# Fitting an antibody to the helices and strand edge of an OmpA family protein

How do you grip a surface that is greasy in one place and highly charged right next door? This site on an OmpA family membrane protein from Desulfuromonas soudanensis combines a helix with exposed hydrophobic side chains, several arginines and lysines, and a strand whose backbone offers hydrogen bonds.

Target sequence: MVEGHTDSVGPAAFNLQLSLIRAEKVRRTLIERYGVSAERVEARGFGESLPQADNSTPEGRQKNRRVLVRLLR

Starting antibody Fv: VH: QVQLVQSGAEVKKPGASVKVSCKASGYSFDLDVDNWVRQATGQGLEWMGGMFTINGLAGYAQKFQGRVTMTTNTAISTAYMELSSLRSEDTAVYYCVRPTMHLKGYLVDDTFDPWGQGTLVTVSS VL: QSVLTQPPSASGTPGQRVTISCSGSSSNIGSNYVSWYQQLPGTAPKLLIYSNNERPSGVPDRFSGSKSGTSASLAIGGLQSEDEADYYCAAIRNSGITELVFGGGTRLTVL

The two are predicted to dock like this:
């Protein structure tokens, strides 16, 4: 699975859409350039809903802007 | 590779509107964020707004709120920026730009690449 | 005033190394990636450096970027007449809609 995540700046609807776009771009790169089967990789956007760091600090916001990759077996 | 081709230069009178087009080629238009940046002669770069191409959801810089509208026609891979109530201060080159996502590890960096060729809008009476 | 501060001009002679500074704060450069854009006369800006110090394909290795604390720097080694351009630093302001803020720009003159 490819997971897109954002910080909490801006409206949640924008962040959700952006996170999905980020995840899908990585998914397409895995399929097209690295030969991963499309059925073995899924893209999801989580927007700002799953922070891993403190959104009240710039450092935390940078850490929340991320794309995570995990292949399904 | 994405290429962005903009509509031609325009001359407008104060109070009029202008609509600049930006046609994309080279990959899928539906997974992008159309951004617009303007530059008055001899001046710096000024971000105006961004719009998700798939659904038209847009956010505008406060300076342009109420005067700028961004739209899309996905059938022809074209985005539009319309600026109304033009003033002489709006004389500038208007660029469409797209973000490119870079990953440093799993962390995201966004940059503006590519840029359209620019559209000169001249507002004069 | 620009959020990111650059000197309005810089100069050098062919073959020299020139640096252009970009000063910000902990809320922008201190915690976010910096990018640099080159704008040749009469043309659109072009991405020159991303992620503080990475070069896109096609950018010569005499262009390099660095970041320290709340400041960033663009270095141009082996200066050439075609390097005469305006240079802008940028950082993320609103990641939700991919808003970048730009420095005021530095005009580089090759003497």
């Amino acid at each position: 699975m490819v997971e897109g995540h954002t910080d909490s700046v801006g409206p949640a609807a924008f962040n959700l859409q952006l996170s999905l776009i980020r995840a899908e771009k990585v998914r397409r790169t895995l399929i097209e350039r690295y030969g991963v089967s499309a059925e073995r990789v899924e893209a999801r956007g989580f927007g700002e809903s799953l922070p891993q760091a403190d959104n009240s600090t710039p450092e935390g916001r940078q850490k929340n802007r991320r794309v995570l990759v995990r292949l399904l077996r | 590779q994405v290429q962005l081709v903009q509509s031609g230069a325009e001359v407008k009178k104060p109070g009029a509107s202008v609509k600049v087009s930006c046609k994309a080629s080279g990959y899928s238009f539906d997974l992008d964020v159309d951004n617009w940046v303007r530059q008055a002669t001899g001046q710096g770069l000024e971000w105006m707004g961004g719009m998700f191409t798939i659904n038209g959801l847009a956010g505008y810089a406060q300076k342009f709120q109420g005067r700028v509208t961004m739209t899309t026609n996905t059938a022809i891979s074209t985005a539009y920026m319309e600026l109304s109530s033009l003033r002489s201060e709006d004389t500038a080159v208007y660029y469409c730009v797209r973000p490119t996502m870079h990953l440093k590890g799993y962390l995201v960096d966004d940059t503006f690449d590519p840029w359209g060729q620019g559209t000169l809008v001249t507002v004069s009476s | 005033q620009s959020v990111l501060t650059q000197p309005p001009s810089a100069s050098g002679t062919p073959g020299q190394r020139v640096t252009i500074s970009c000063s910000g704060s902990s809320s922008n450069i201190g915690s976010n990636y910096v990018s640099w854009y080159q704008q040749l006369p009469g043309t659109a800006p072009k991405l020159l450096i991303y992620s503080n110090n990475e070069r896109p394909s096609g950018v010569p290795d005499r262009f390099s970027g660095s970041k320290s604390g709340t400041s960033a720097s663009l270095a141009i080694g082996g200066l050439q007449s075609e390097d005469e351009a305006d240079y802008y630093c940028a950082a993320i302001r609103n990641s939700g809609i991919t808003e970048l803020v730009f420095g005021g720009g530095t005009r580089l003159t090759v003497l």

All structures and binding outcomes here come from computational prediction, not measurement. Numbering runs sequentially along each chain, and antibody residues are marked heavy or light.

At the start, heavy CDR-H2 covers the target's helical patch of Phe14, Leu18 and Ile21. Heavy CDR-H3 pairs with the backbone of target Arg65 and Val67, while the light loops reach target Pro58, Gln62 and Asp7. Each candidate is built on and compared with the parent, the best design so far.

## 1. What happens with heavy G59M + light S26I + light S31W?

Prediction: Binding is essentially unchanged, and the parent stays. Heavy Met59 reaches target Pro11 and Phe14, where glycine only grazed Phe14. Light Trp31 keeps serine's contact with target Pro58 and adds Glu59, while light Ile26 remains peripheral. Covering more surface brings no net gain.

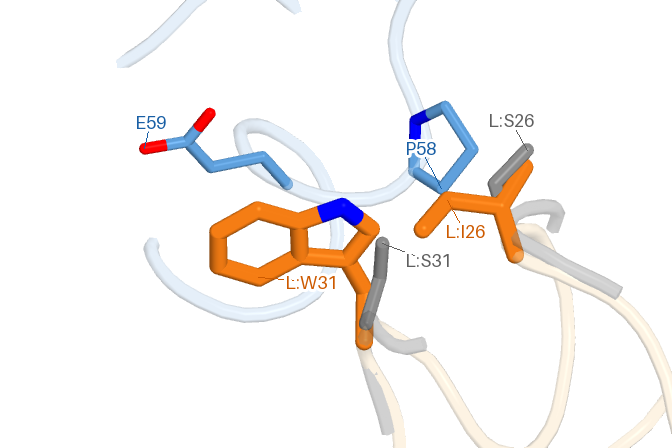
Light S31W and S26I near target Pro58 and Glu59, with old side chains gray, new ones orange and target residues blue. Dashes in these pictures mark polar contacts in a single prediction; the text counts only contacts that most of the models share.

## 2. What does heavy L31R do?

Prediction: The candidate is level with the parent and is not kept. In CDR-H1, leucine rests against target Glu24 and Arg28. Arginine forms a salt bridge to Glu24 but gives up the Arg28 packing, and heavy Asn55 loses its hydrogen bond to target Gln17. The gains and losses may cancel.

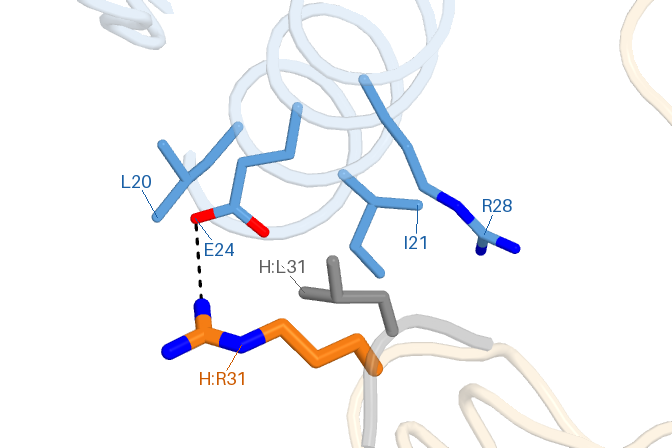
Heavy L31R beside target Leu20, Ile21, Glu24 and Arg28.

## 3. How does heavy M101R + light Y33H + light G96Q fare?

Prediction: The modelled interface deteriorates sharply. In the parent, heavy Met101 lies against target Arg22, light Tyr33 meets target Gln62, and light Gly96 skims the region around target Phe14. The candidate cannot be placed reliably, so its contacts are unknown. Repulsion between arginines is plausible, but no single replacement can be blamed.

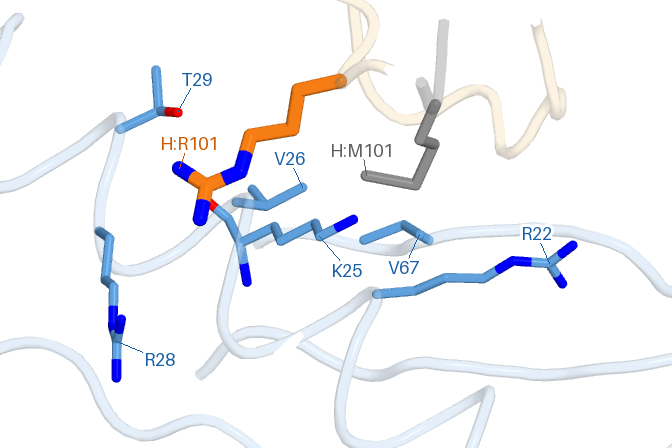
Heavy M101R, overlaid on the parent's pose, near target Arg22, Lys25, Arg28 and Val67.

## 4. What comes of heavy A58T + light I92V + light S95E?

Prediction: Binding is about the same, so the parent remains. Light Ser95 hydrogen-bonds to target Asp7. The longer glutamate bonds to that residue's backbone, touches target Thr6, Leu18 and Arg65, and forms a salt bridge with Arg22. It also sits near Asp7's negative charge, which may offset the benefit. The other two positions make little or no contact.

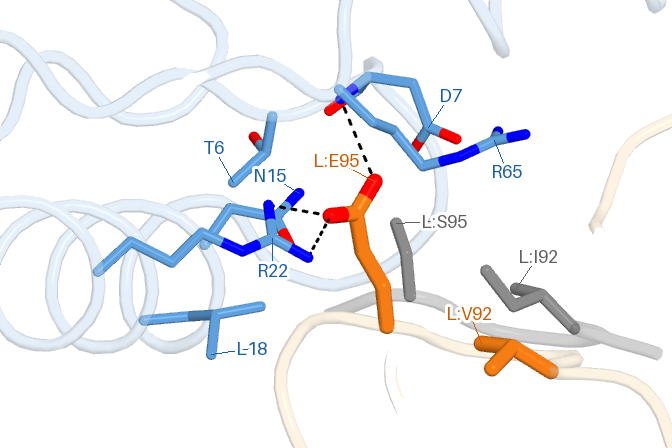
Light S95E and I92V with target Thr6, Asp7, Leu18, Arg22 and Arg65.

## 5. What is the effect of light S31A?

Prediction: The modelled interface holds steady, and the replacement is set aside. Alanine sits against target Pro58 as serine did, and its backbone hydrogen-bonds to target Arg65. The serine hydroxyl appears dispensable.

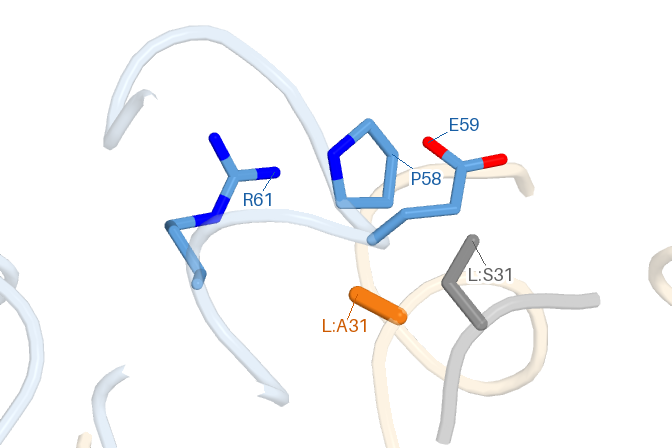
Light S31A beside target Pro58, Glu59 and Arg61.

## 6. How does heavy F52Y compare?

Prediction: It roughly ties with the parent, which stays. Heavy Phe52 spans target Phe14, Gln17, Leu18 and Ile21, and the more polar tyrosine keeps all but Phe14. Elsewhere, heavy Leu31 gains packing and the light chain trades one hydrogen bond for another. Either ring seems to suit this helix.

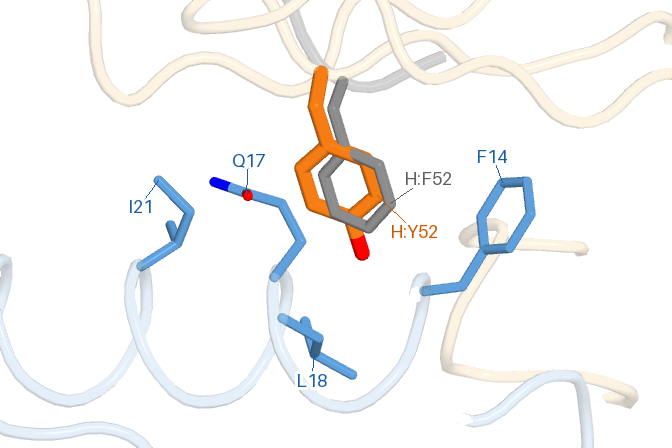
Heavy F52Y against target Phe14, Gln17, Leu18 and Ile21.

## 7. What does light G96K do?

Prediction: Binding is reduced. This CDR-L3 glycine lies just within reach of target Val9, Phe14, Asn15 and Leu18, whereas lysine presses against target Gly10 and Pro11. A long side chain may crowd this corner, or the loop may need glycine's backbone freedom.

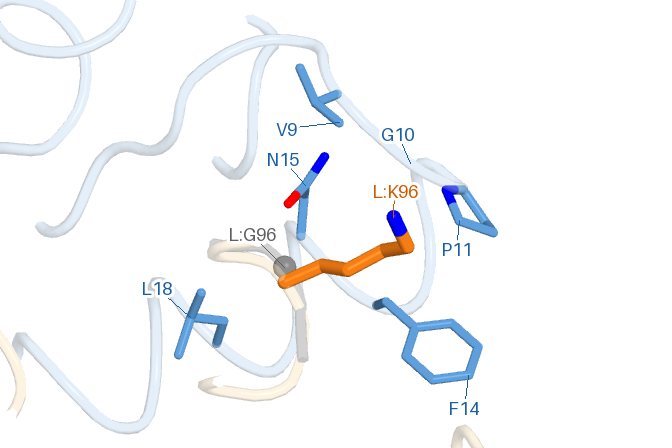
Light G96K near target Val9, Gly10, Pro11 and Phe14.

## 8. What happens with heavy N55W?

Prediction: The candidate is comparable by the score and is not adopted. Tryptophan trades asparagine's hydrogen bond to target Gln17 for packing across Gln17, Leu20 and Ile21. Heavy Asp32 also gains a salt bridge to target Lys25. The contacts do not explain why these additions yield nothing.

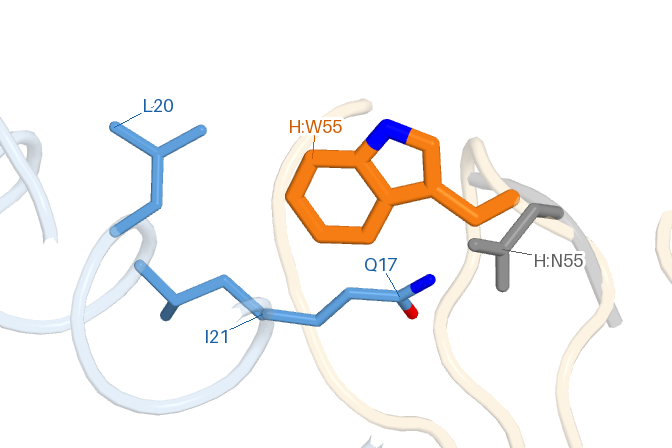
Heavy N55W beside target Gln17, Leu20 and Ile21.

## 9. How does heavy Y106F fare?

Prediction: Binding is effectively unchanged, and tyrosine stays. Both residues pair with the backbone of target Val67 and touch Leu68, although phenylalanine leans on target Val67 in place of Arg66. Backbone pairing needs no hydroxyl, which probably explains the tolerance.

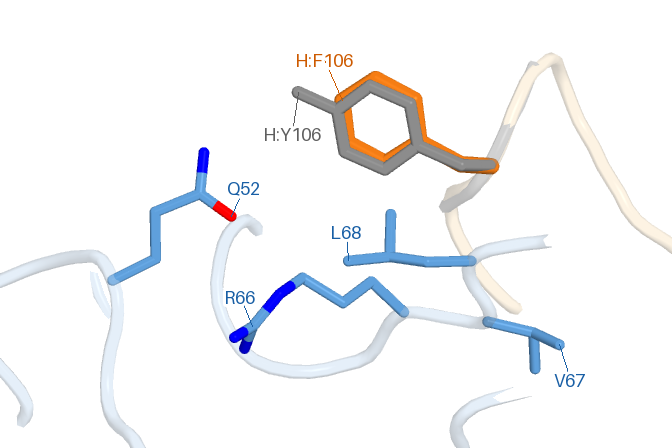
Heavy Y106F with target Gln52, Arg66, Val67 and Leu68.

## 10. What comes of heavy L31R + light N94Y + light I97L?

Prediction: The modelled interface improves, and all three replacements enter the new parent. Light Asn94 only brushed target Val9 and Gly10, but tyrosine lies against target Arg65, a good partner for an aromatic ring. Light Leu97 retains the contact with target Phe14, and heavy Arg31 the one with target Glu24.

Target Lys25 gains a salt bridge from heavy Asp32 and a hydrogen bond from the heavy Pro99 backbone, while bonds to target Gln17 and Asp7 disappear. Heavy L31R was neutral alone, so the light replacements probably matter, though neither is isolated.

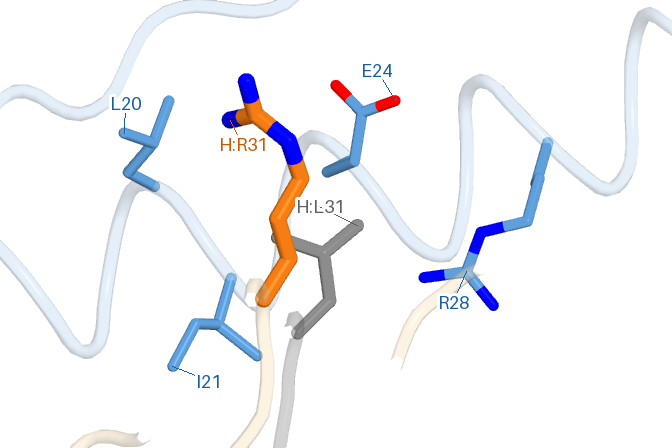
Heavy L31R with target Leu20, Ile21, Glu24 and Arg28.

## 11. What is the effect of heavy A58T?

Prediction: Binding hardly moves, and the parent is retained. Alanine and threonine both make only glancing contact with target Phe14, so the added hydroxyl and branch seem to have little to engage.

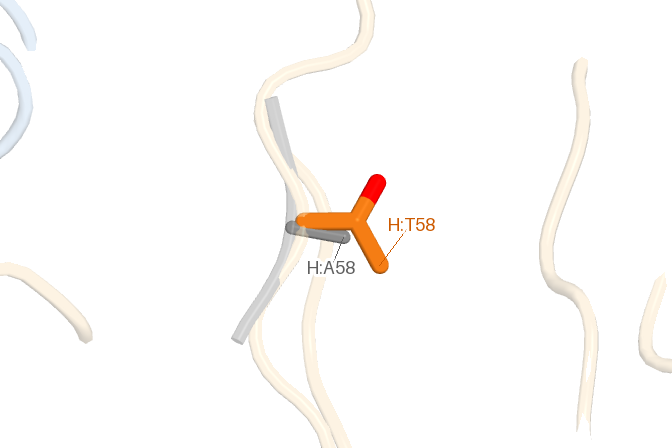
Heavy A58T, with no target residue close enough to draw.

## 12. How does heavy F52P + heavy G59T + light L97I compare?

Prediction: The candidate is inferior by the score. Proline keeps only target Phe14, abandoning phenylalanine's contacts with Gln17, Leu18 and Ile21. Light Ile97 slips off target Phe14, light Tyr94 leaves target Arg65, and heavy Thr59 stays marginal. Uncovering the hydrophobic helix is a likely cause, although the three effects cannot be separated.

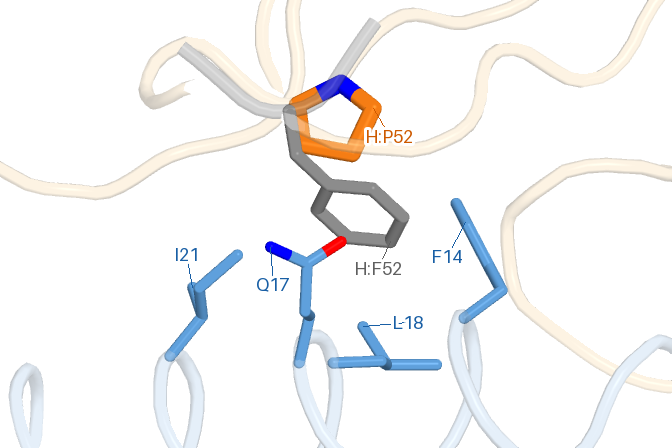
Heavy F52P facing target Phe14, Gln17, Leu18 and Ile21.

## 13. What does light R93V do?

Prediction: Binding is improved, making this the new parent. Neither arginine nor valine makes lasting target contact from this CDR-L3 position, and heavy Asp110 even loses its salt bridge to target Arg22. Contacts therefore do not explain the gain. Valine might reshape the loop, or removing a positive charge might ease the approach to a basic surface.

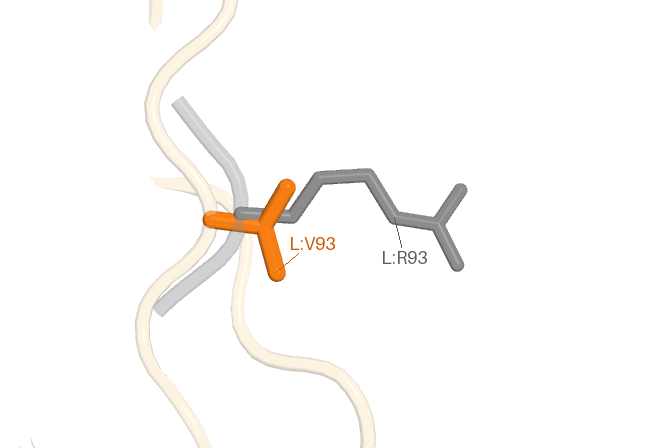
Light R93V, with no target residue near enough to show.

## 14. What happens with heavy L107N + light S31G + light Y94N?

Prediction: Binding is greatly reduced. Heavy Leu107 lay against target Lys63, whereas asparagine hydrogen-bonds to the backbone of target Gln62, Lys63 and Arg65. Light Gly31 trades packing against target Pro58 for a backbone bond to Arg65, and light Asn94 forfeits the ring contact with that arginine. Polar groups must shed water to pair up, so the new bonds may not repay the lost packing.

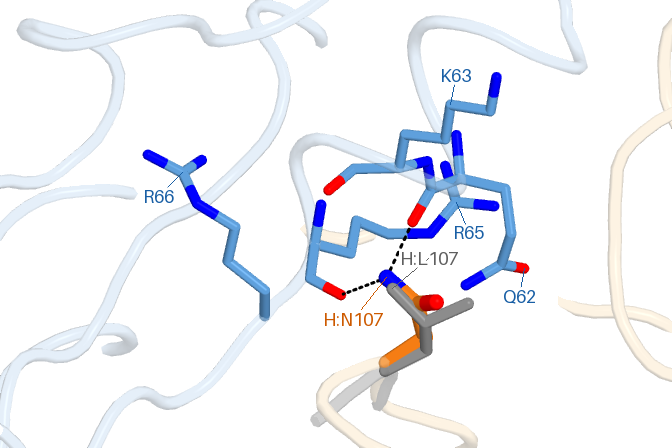
Heavy L107N beside target Gln62, Lys63, Arg65 and Arg66.

## 15. How does heavy N55Q + heavy L57Y + heavy Y106V fare?

Prediction: It is far inferior to the parent by the score. Heavy Gln55 gains a hydrogen bond to target Gln17, and heavy Tyr57 still covers target Phe14. Heavy Val106 preserves the backbone pairing and the target Leu68 contact but no longer reaches Arg66. Contacts with target Glu24 and Lys25 are also lost. Since phenylalanine was tolerated at heavy 106, losing the ring is a reasonable but unproven suspect.

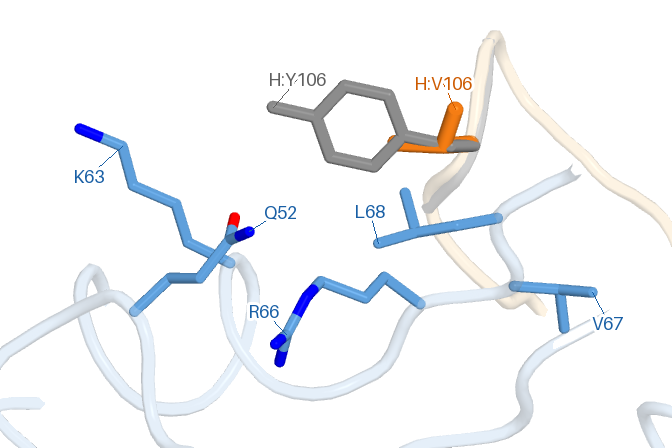
Heavy Y106V near target Lys63, Arg66, Val67 and Leu68.

## 16. What is the effect of light G96Y?

Prediction: The modelled interface deteriorates. Tyrosine settles against target Val9, Gly10, Pro11 and Phe14, a region glycine only skimmed. Meanwhile, light Tyr94 shifts from target Arg65 to Val9, and heavy Met101 loses target Lys25. As with lysine, a large side chain here may disturb the surrounding fit.

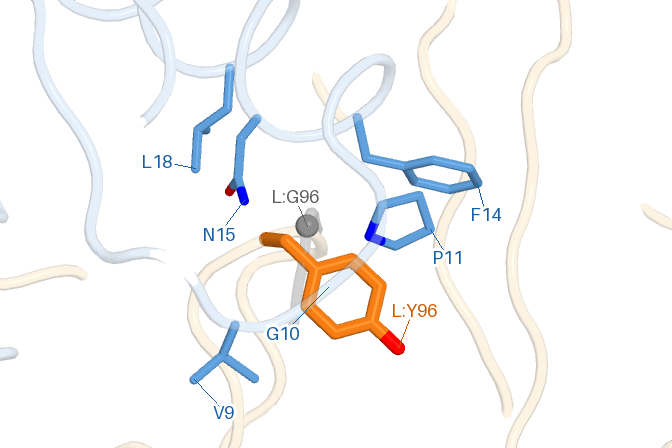
Light G96Y against target Val9, Gly10, Pro11 and Phe14.

## What this target wants from a binder

The best design is candidate 13, carrying heavy L31R + light R93V + light N94Y + light I97L. Its predicted binding is greatly improved over the start, with moderate confidence in the modelled interface.

Final sequence: VH: QVQLVQSGAEVKKPGASVKVSCKASGYSFDRDVDNWVRQATGQGLEWMGGMFTINGLAGYAQKFQGRVTMTTNTAISTAYMELSSLRSEDTAVYYCVRPTMHLKGYLVDDTFDPWGQGTLVTVSS VL: QSVLTQPPSASGTPGQRVTISCSGSSSNIGSNYVSWYQQLPGTAPKLLIYSNNERPSGVPDRFSGSKSGTSASLAIGGLQSEDEADYYCAAIVYSGLTELVFGGGTRLTVL

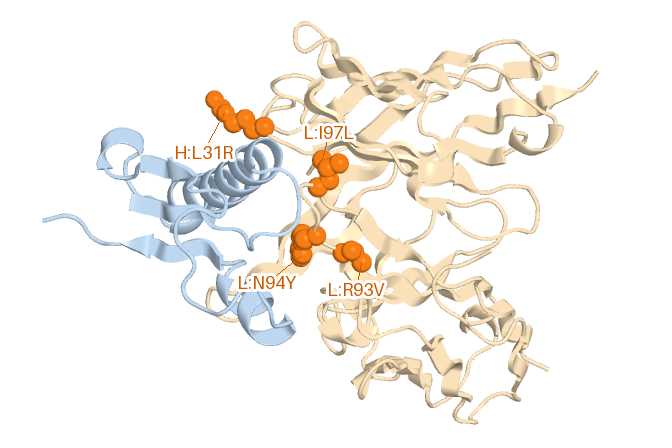
The final complex, with the target pale blue, the binder pale orange and side chains that differ from the start as orange spheres.

On the target helix, the predictions favor an aromatic ring at heavy 52, with heavy Leu57 and light Leu97 around target Phe14. Further along, heavy Asp32 and the heavy Pro99 backbone engage target Lys25.

At the strand, they favor a largely hydrophobic CDR-H3. Heavy Tyr106 and Val108 pair with the target backbone, while heavy Met101, Leu103 and Leu107 add packing, much of it against arginine and lysine. Tyrosine or phenylalanine serves at heavy 106. In light CDR-L3, the preferred set is Val93, Tyr94 against target Arg65, and Gly96.

The predictions disfavor large side chains at light 96. Less certainly, because these replacements came in groups, they argue against proline at heavy 52, arginine at heavy 101, valine at heavy 106 and asparagine at heavy 107. Overall, they favor preserving nonpolar packing over trading it for extra hydrogen bonds or salt bridges.